Researcher: The target is the thiamine biosynthesis protein ThiS from Bermanella: MTASSDQKIKIKIRVNGEEFATEQPALLIGILQEHVQKLDIDLEHCVIAVNQCLVHRHQYDEFELKDNDEVDILTAVVGG

The starting design is a nanobody: EVQLVESGGGLVQAGGFLRLSCELRGSISSLYNMAWFRQAPGKEREFVAGMLGINVYQEFVKGRFTISRDNAKSTVYLQMSSLKPEDTAIYFCARPRPGGGFTLNGKGLYWGRGTQVTVSS

How does it sit?

Modeller: All structures and binding outcomes here are computed, not measured. Numbering runs sequentially along each chain. In CDR2, Ile54 and Val56 rest on a largely hydrophobic patch of the target's strands. Tyr57 pairs its backbone with target Gln52 and Leu54, while Asn55 and Gln58 add hydrogen bonds. From CDR3, Phe102 and Leu104 cover target Val47.

Researcher: Val56 contacts target Ala49 and Leu54, and Phe102 target Val47. Would dropping Val56→Trp/Phe102→Leu mean missing a better binder?

Modeller: No, drop it; predicted binding declines sharply. No reliable pose emerges. Tryptophan may be too bulky for valine's place, though either substitution could be responsible.

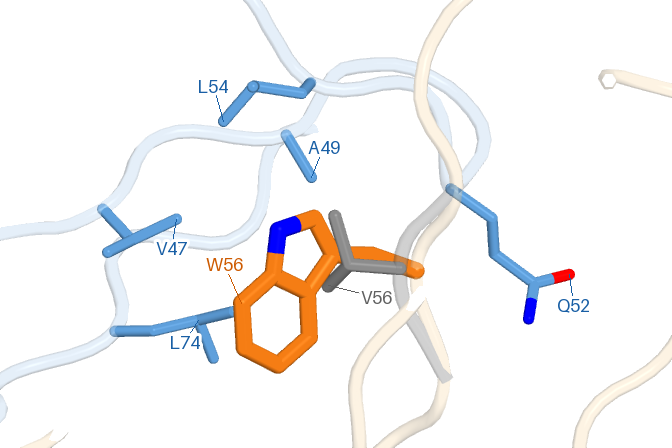
Val56→Trp overlaid on the earlier pose near target Ala49 and Leu54, with the old side chain gray, the new one orange and target residues blue. Each close-up shows one of several predicted models, with close polar atoms joined by dashes; a bond that most other predictions lack is treated as absent in the text.

Researcher: Would Tyr57→Thr/Glu59→Leu/Leu104→Trp be a step backward? Tyr57 makes that backbone pairing, Glu59 grazes target Cys53, and Leu104 meets target Val47 and Leu54.

Modeller: Yes, modelled binding worsens greatly. The binder has no convincing placement, perhaps because tryptophan crowds the patch or threonine unsettles the pairing.

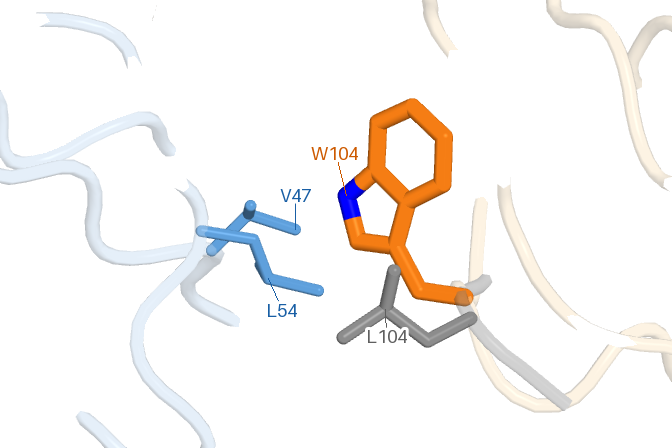
Leu104→Trp overlaid on the earlier pose, beside target Val47 and Leu54.

Researcher: Glu59 only grazes target Cys53, and Gly101 target Ala76 and Val77. True or false: Glu59→Met/Gly101→Arg would outperform the start.

Modeller: True, it is predicted to, and both substitutions carry forward. Met59 settles against target Cys53, while Arg101 just brushes target His45 and Val77. Methionine probably suits the fairly nonpolar cysteine better than a carboxylate does, but its contribution isn't isolated.

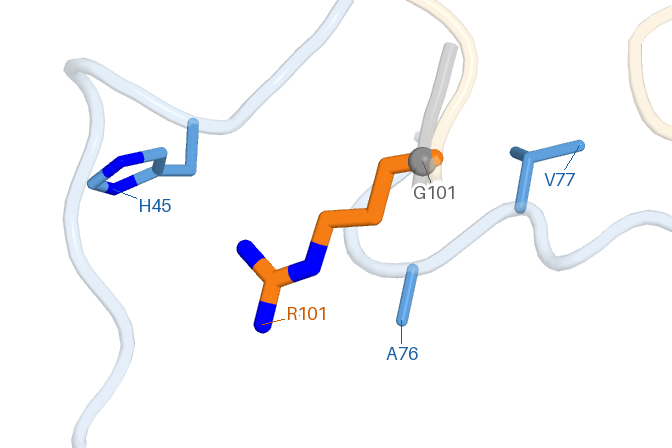
Gly101→Arg with target His45, Ala76 and Val77.

Researcher: Should Gln58→Glu/Gly100→Leu be avoided? Gln58 hydrogen-bonds to target His56, and Gly100 shares a backbone hydrogen bond with target Gly79.

Modeller: No, it boosts predicted binding and becomes the best design so far. Glu58 keeps its bond and also packs against target His56. Leu100 loses the backbone bond and skims target Val78. A carboxylate may be the better partner for histidine, though either substitution could contribute.

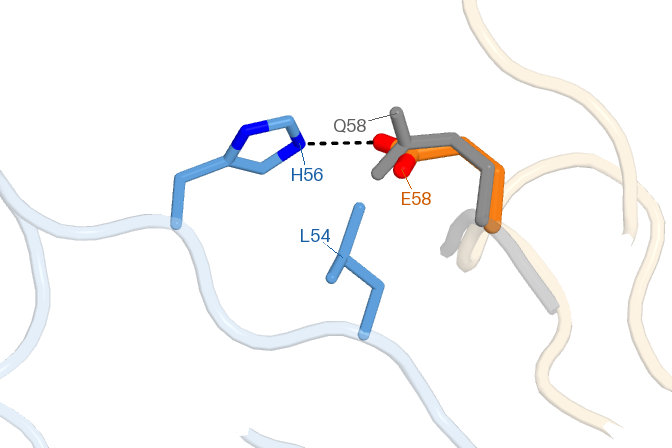
Gln58→Glu with target Leu54 and His56.

Researcher: Leu100 skims target Val78, and Leu104 rests on target Leu54. I'm tempted to drop Leu100→Val/Leu104→Tyr. Would I miss a better binder?

Modeller: No, computed binding declines. Val100 lightly touches target Ala76 through Val78. Tyr104 contacts target Leu54 and His56 and hydrogen-bonds to the backbone of target Arg57, while Phe102 regains target Val47. These added contacts don't explain the decline.

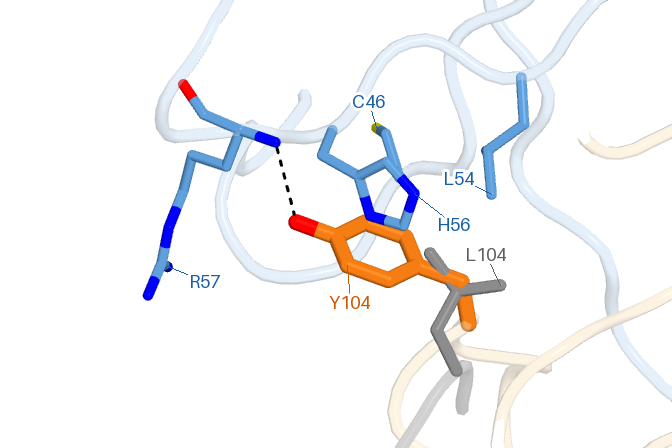
Leu104→Tyr with target Leu54, His56 and Arg57.

Researcher: Would Val56→Lys/Tyr57→Phe be a step backward? Val56 covers target Ala49 and Leu54, and Tyr57 pairs with target Gln52 and Leu54.

Modeller: Yes, predicted binding is far worse, with no dependable pose. Burying lysine's charge on a nonpolar patch is plausibly costly, and tyrosine's lost hydroxyl may matter too.

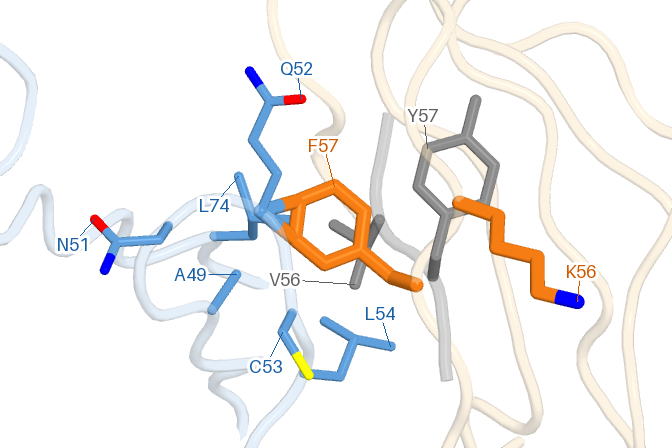
Val56→Lys/Tyr57→Phe with target Ala49, Gln52 and Leu54.

Researcher: Asn33 in CDR1 hydrogen-bonds to the backbone of target Val77, and Asn55's backbone to target Gln52. True or false: Asn33→Asp/Asn55→Tyr would beat the best design so far.

Modeller: False, it is expected to underperform. Tyr55 keeps its bond, but Asp33 only grazes target Ala76. Aspartate lacks asparagine's amide donor, which may explain the missing bond.

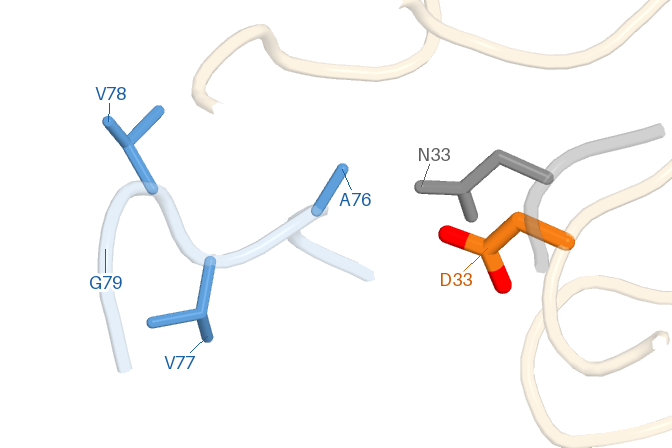
Asn33→Asp with target Ala76, Val77 and Val78.

Researcher: Should Tyr57→Thr/Glu58→Ser/Pro98→Val be avoided? Tyr57 pairs with target Gln52 and Leu54, Glu58 holds target His56, and Pro98 brushes target Gly79.

Modeller: Yes, modelled binding drops steeply, and the pose is uncertain. Serine may be too short to reach the histidine, while the other substitutions could reshape their loops.

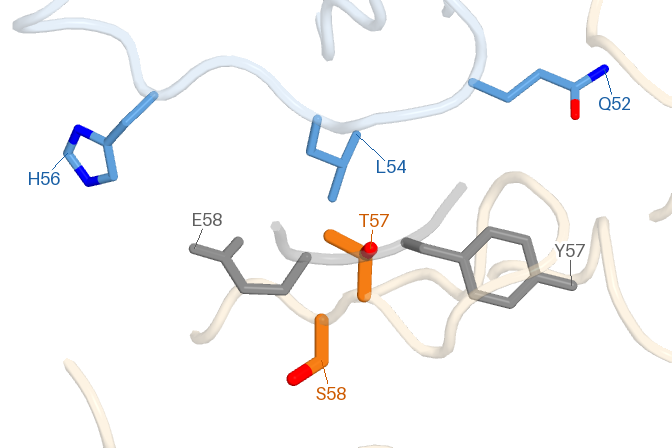
Tyr57→Thr/Glu58→Ser with target Gln52, Leu54 and His56.

Researcher: Ile54 lies against target Asp72 and Leu74, and Tyr57 along target Gln52 and Leu54. Would discarding Ile54→Asp/Tyr57→Trp cost me a better binder?

Modeller: No, predicted binding falls a long way, leaving no trustworthy pose. Aspartate would likely forfeit hydrophobic packing and repel target Asp72, and tryptophan may also fit poorly.

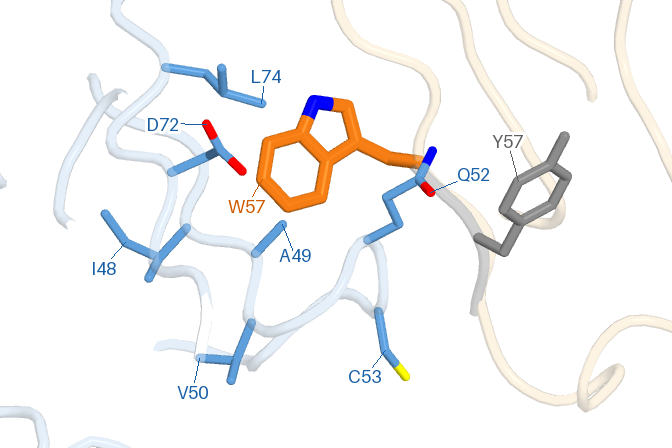
Tyr57→Trp overlaid on the earlier pose, with target Ala49, Gln52 and Cys53.

Researcher: Would Glu58→Leu/Pro98→Tyr/Leu104→Gly set the binder back? Glu58 bonds to target His56, Pro98 grazes target Gly79, and Leu104 covers target Leu54.

Modeller: Yes, computed binding worsens greatly, without a settled placement. Leucine's side chain cannot hydrogen-bond and glycine has none to pack, so two anchors may go at once.

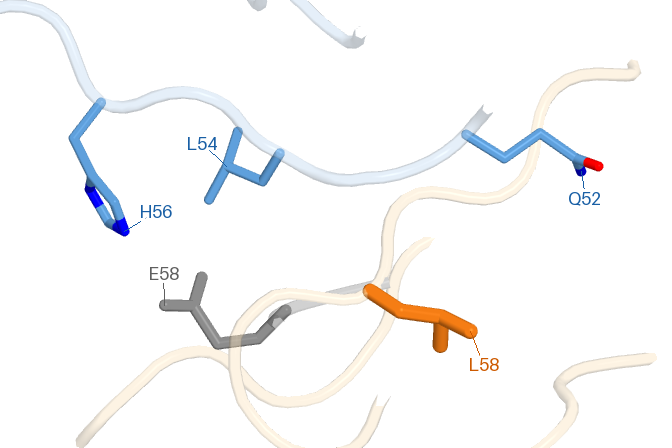
Glu58→Leu overlaid on the earlier pose, with target Gln52, Leu54 and His56.

Researcher: Tyr32 has no steady target contact, Asn33 bonds to target Val77, and Ile54 meets target Asp72 and Leu74. True or false: Tyr32→Asp/Asn33→Met/Ile54→Phe would outperform the best design so far.

Modeller: True, predicted binding improves, and all three carry forward. Asp32 makes no steady contact either, Met33 packs against target Leu74 and Val78, and Phe54 spans target Ala49, Asp72, Ile73 and Leu74. Leu52 gains packing with target Leu74, and Arg101 with target Val77. Broader hydrophobic coverage seems to outweigh the hydrogen bonds lost at binder positions 33 and 55.

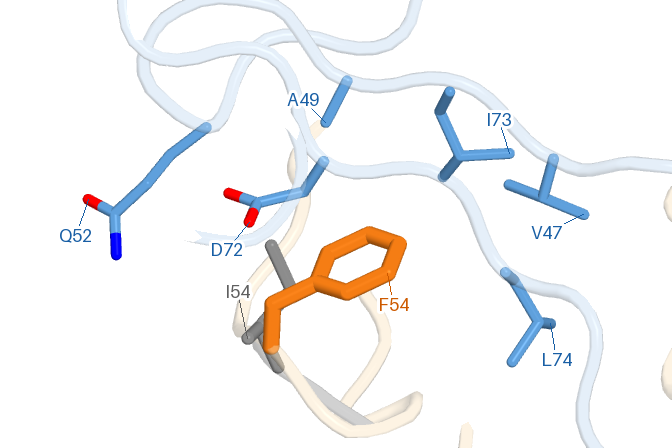
Ile54→Phe with target Ala49, Asp72, Ile73 and Leu74.

Researcher: Gly99 and Leu100 now both form backbone hydrogen bonds with target Val78. Should Gly99→Met/Leu100→Gln be avoided?

Modeller: Not necessarily; it's about neutral in the prediction, and isn't kept. Met99 skims target Val78 through Gly80, Gln100 grazes target Val78, and Arg101 loses its packing on target Val77. The target's tail may be flexible enough that these contacts are worth little.

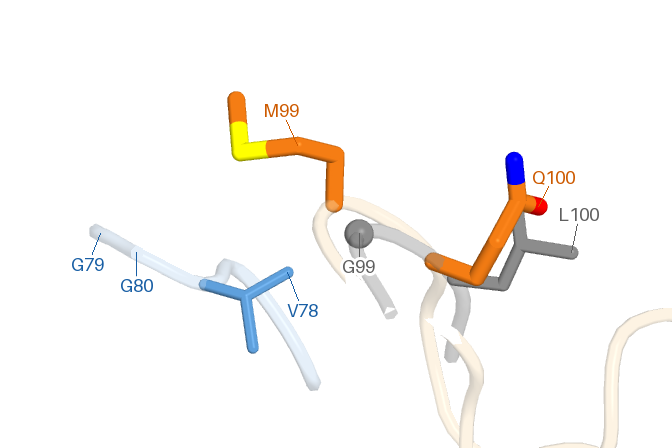
Gly99→Met/Leu100→Gln with target Val78, Gly79 and Gly80.

Researcher: Glu58 contacts target Leu54 and bonds to target His56, while Phe102 brushes target His45, Val47 and Leu74. If I drop Glu58→Ser/Phe102→Val, do I miss a better binder?

Modeller: No, expected binding declines sharply. Val102 packs against target Leu74 and Val78, and Leu104 gains target Val47, but Ser58 merely grazes target Cys53. Leu52 and Met59 also lose their packing on target Leu74 and Cys53, respectively. Releasing the histidine may loosen CDR2 as a whole.

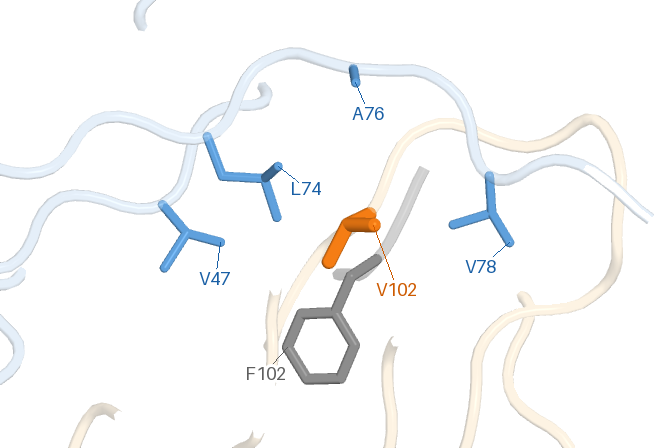
Phe102→Val with target Val47, Leu74 and Val78.

Researcher: Arg95 and Arg97 hardly reach target Val78. Would Arg95→Ser/Arg97→Lys be a step backward?

Modeller: No, the prediction is more like standing still, so the arginines stay. Neither new residue holds a steady contact, and Phe102 settles onto target Leu74. Both positions appear peripheral.

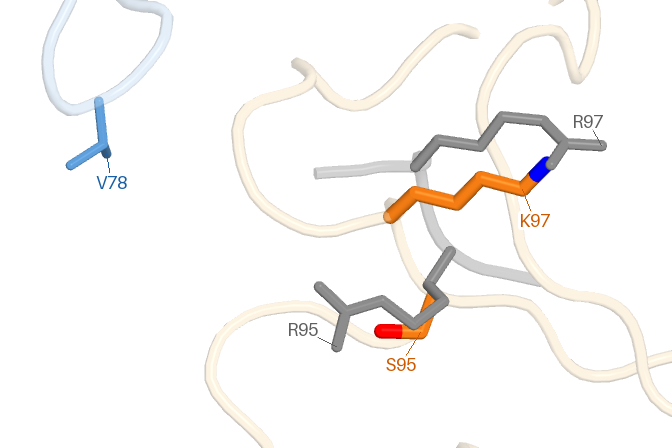
Arg95→Ser/Arg97→Lys with target Val78.

Researcher: Leu52 sits on target Val47 and Leu74, and Leu104 on target Leu54. True or false: Leu52→Lys/Leu104→Phe would outperform the best design so far.

Modeller: False, it is predicted to underperform badly, with no reliable pose. Lysine probably brings charge into a hydrophobic contact, and phenylalanine may not fit leucine's space.

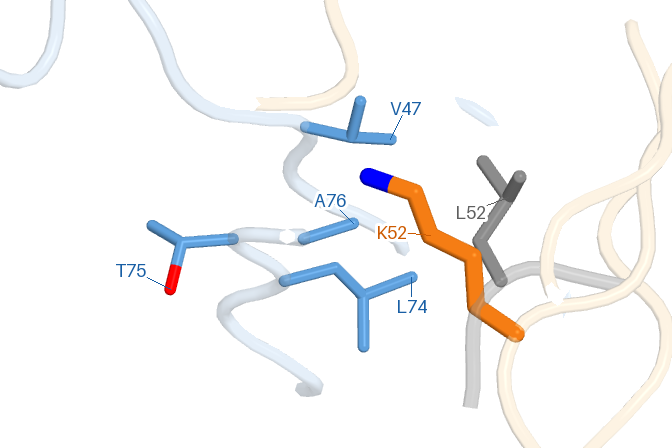
Leu52→Lys with target Val47 and Leu74.

Researcher: Should Phe54→Leu/Tyr57→Asp/Arg101→Ile be avoided? Phe54 covers target Ala49 and Asp72 through Leu74, Tyr57 pairs with target Gln52 and Leu54, and Arg101 leans on target Val77.

Modeller: Yes, modelled binding drops steeply, and the binder can't be placed with confidence. Removing two aromatic rings may undermine CDR2's fit, though the three effects can't be separated.

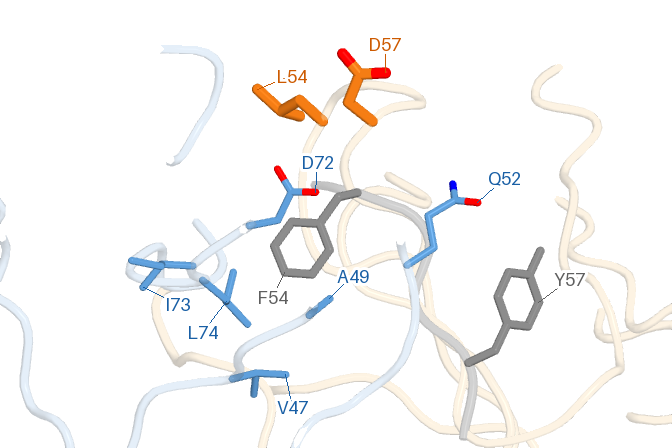
Phe54→Leu/Tyr57→Asp overlaid on the earlier pose, with target Ala49, Gln52, Asp72 and Leu74.

Researcher: Which design is best overall?

Modeller: The one carrying Tyr32→Asp/Asn33→Met/Ile54→Phe/Gln58→Glu/Glu59→Met/Gly100→Leu/Gly101→Arg. It has a confidently modelled interface and is predicted to bind far better than the start: EVQLVESGGGLVQAGGFLRLSCELRGSISSLDMMAWFRQAPGKEREFVAGMLGFNVYEMFVKGRFTISRDNAKSTVYLQMSSLKPEDTAIYFCARPRPGLRFTLNGKGLYWGRGTQVTVSS

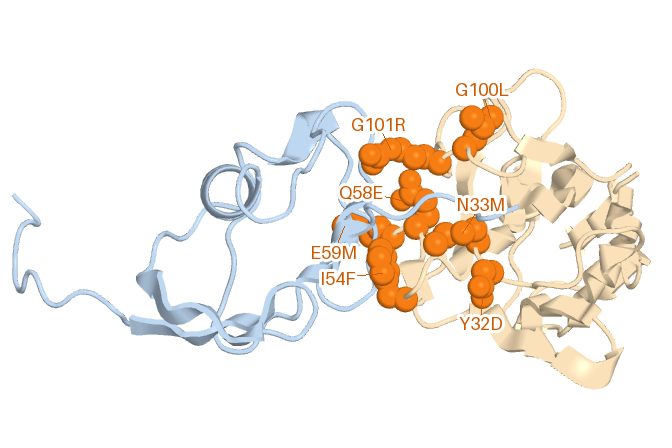
The final complex, with the target pale blue, the binder pale orange and side chains that differ from the start as orange spheres.

Researcher: What does this target want from a binder?

Modeller: The predictions favor hydrophobic cover over target Val47, Ala49, Leu54 and Leu74. The binder supplies it with aromatic Phe54, aliphatic Leu52, Val56 and Leu104, and flexible Met33, helped by framework Phe47. Alongside, they favor Tyr57 pairing with the target's backbone, Glu58 hydrogen-bonding to target His56, and Met59 against target Cys53. Binder positions 95, 97, 99 and 100, near the target's tail, look more tolerant.

Since the substitutions come in groups, each preference is an inference. Still, the predictions argue against charge at binder positions 52, 54 and 56, a bulky ring at 56, aromatics or glycine at 104, serine or leucine at 58, and replacing Tyr57.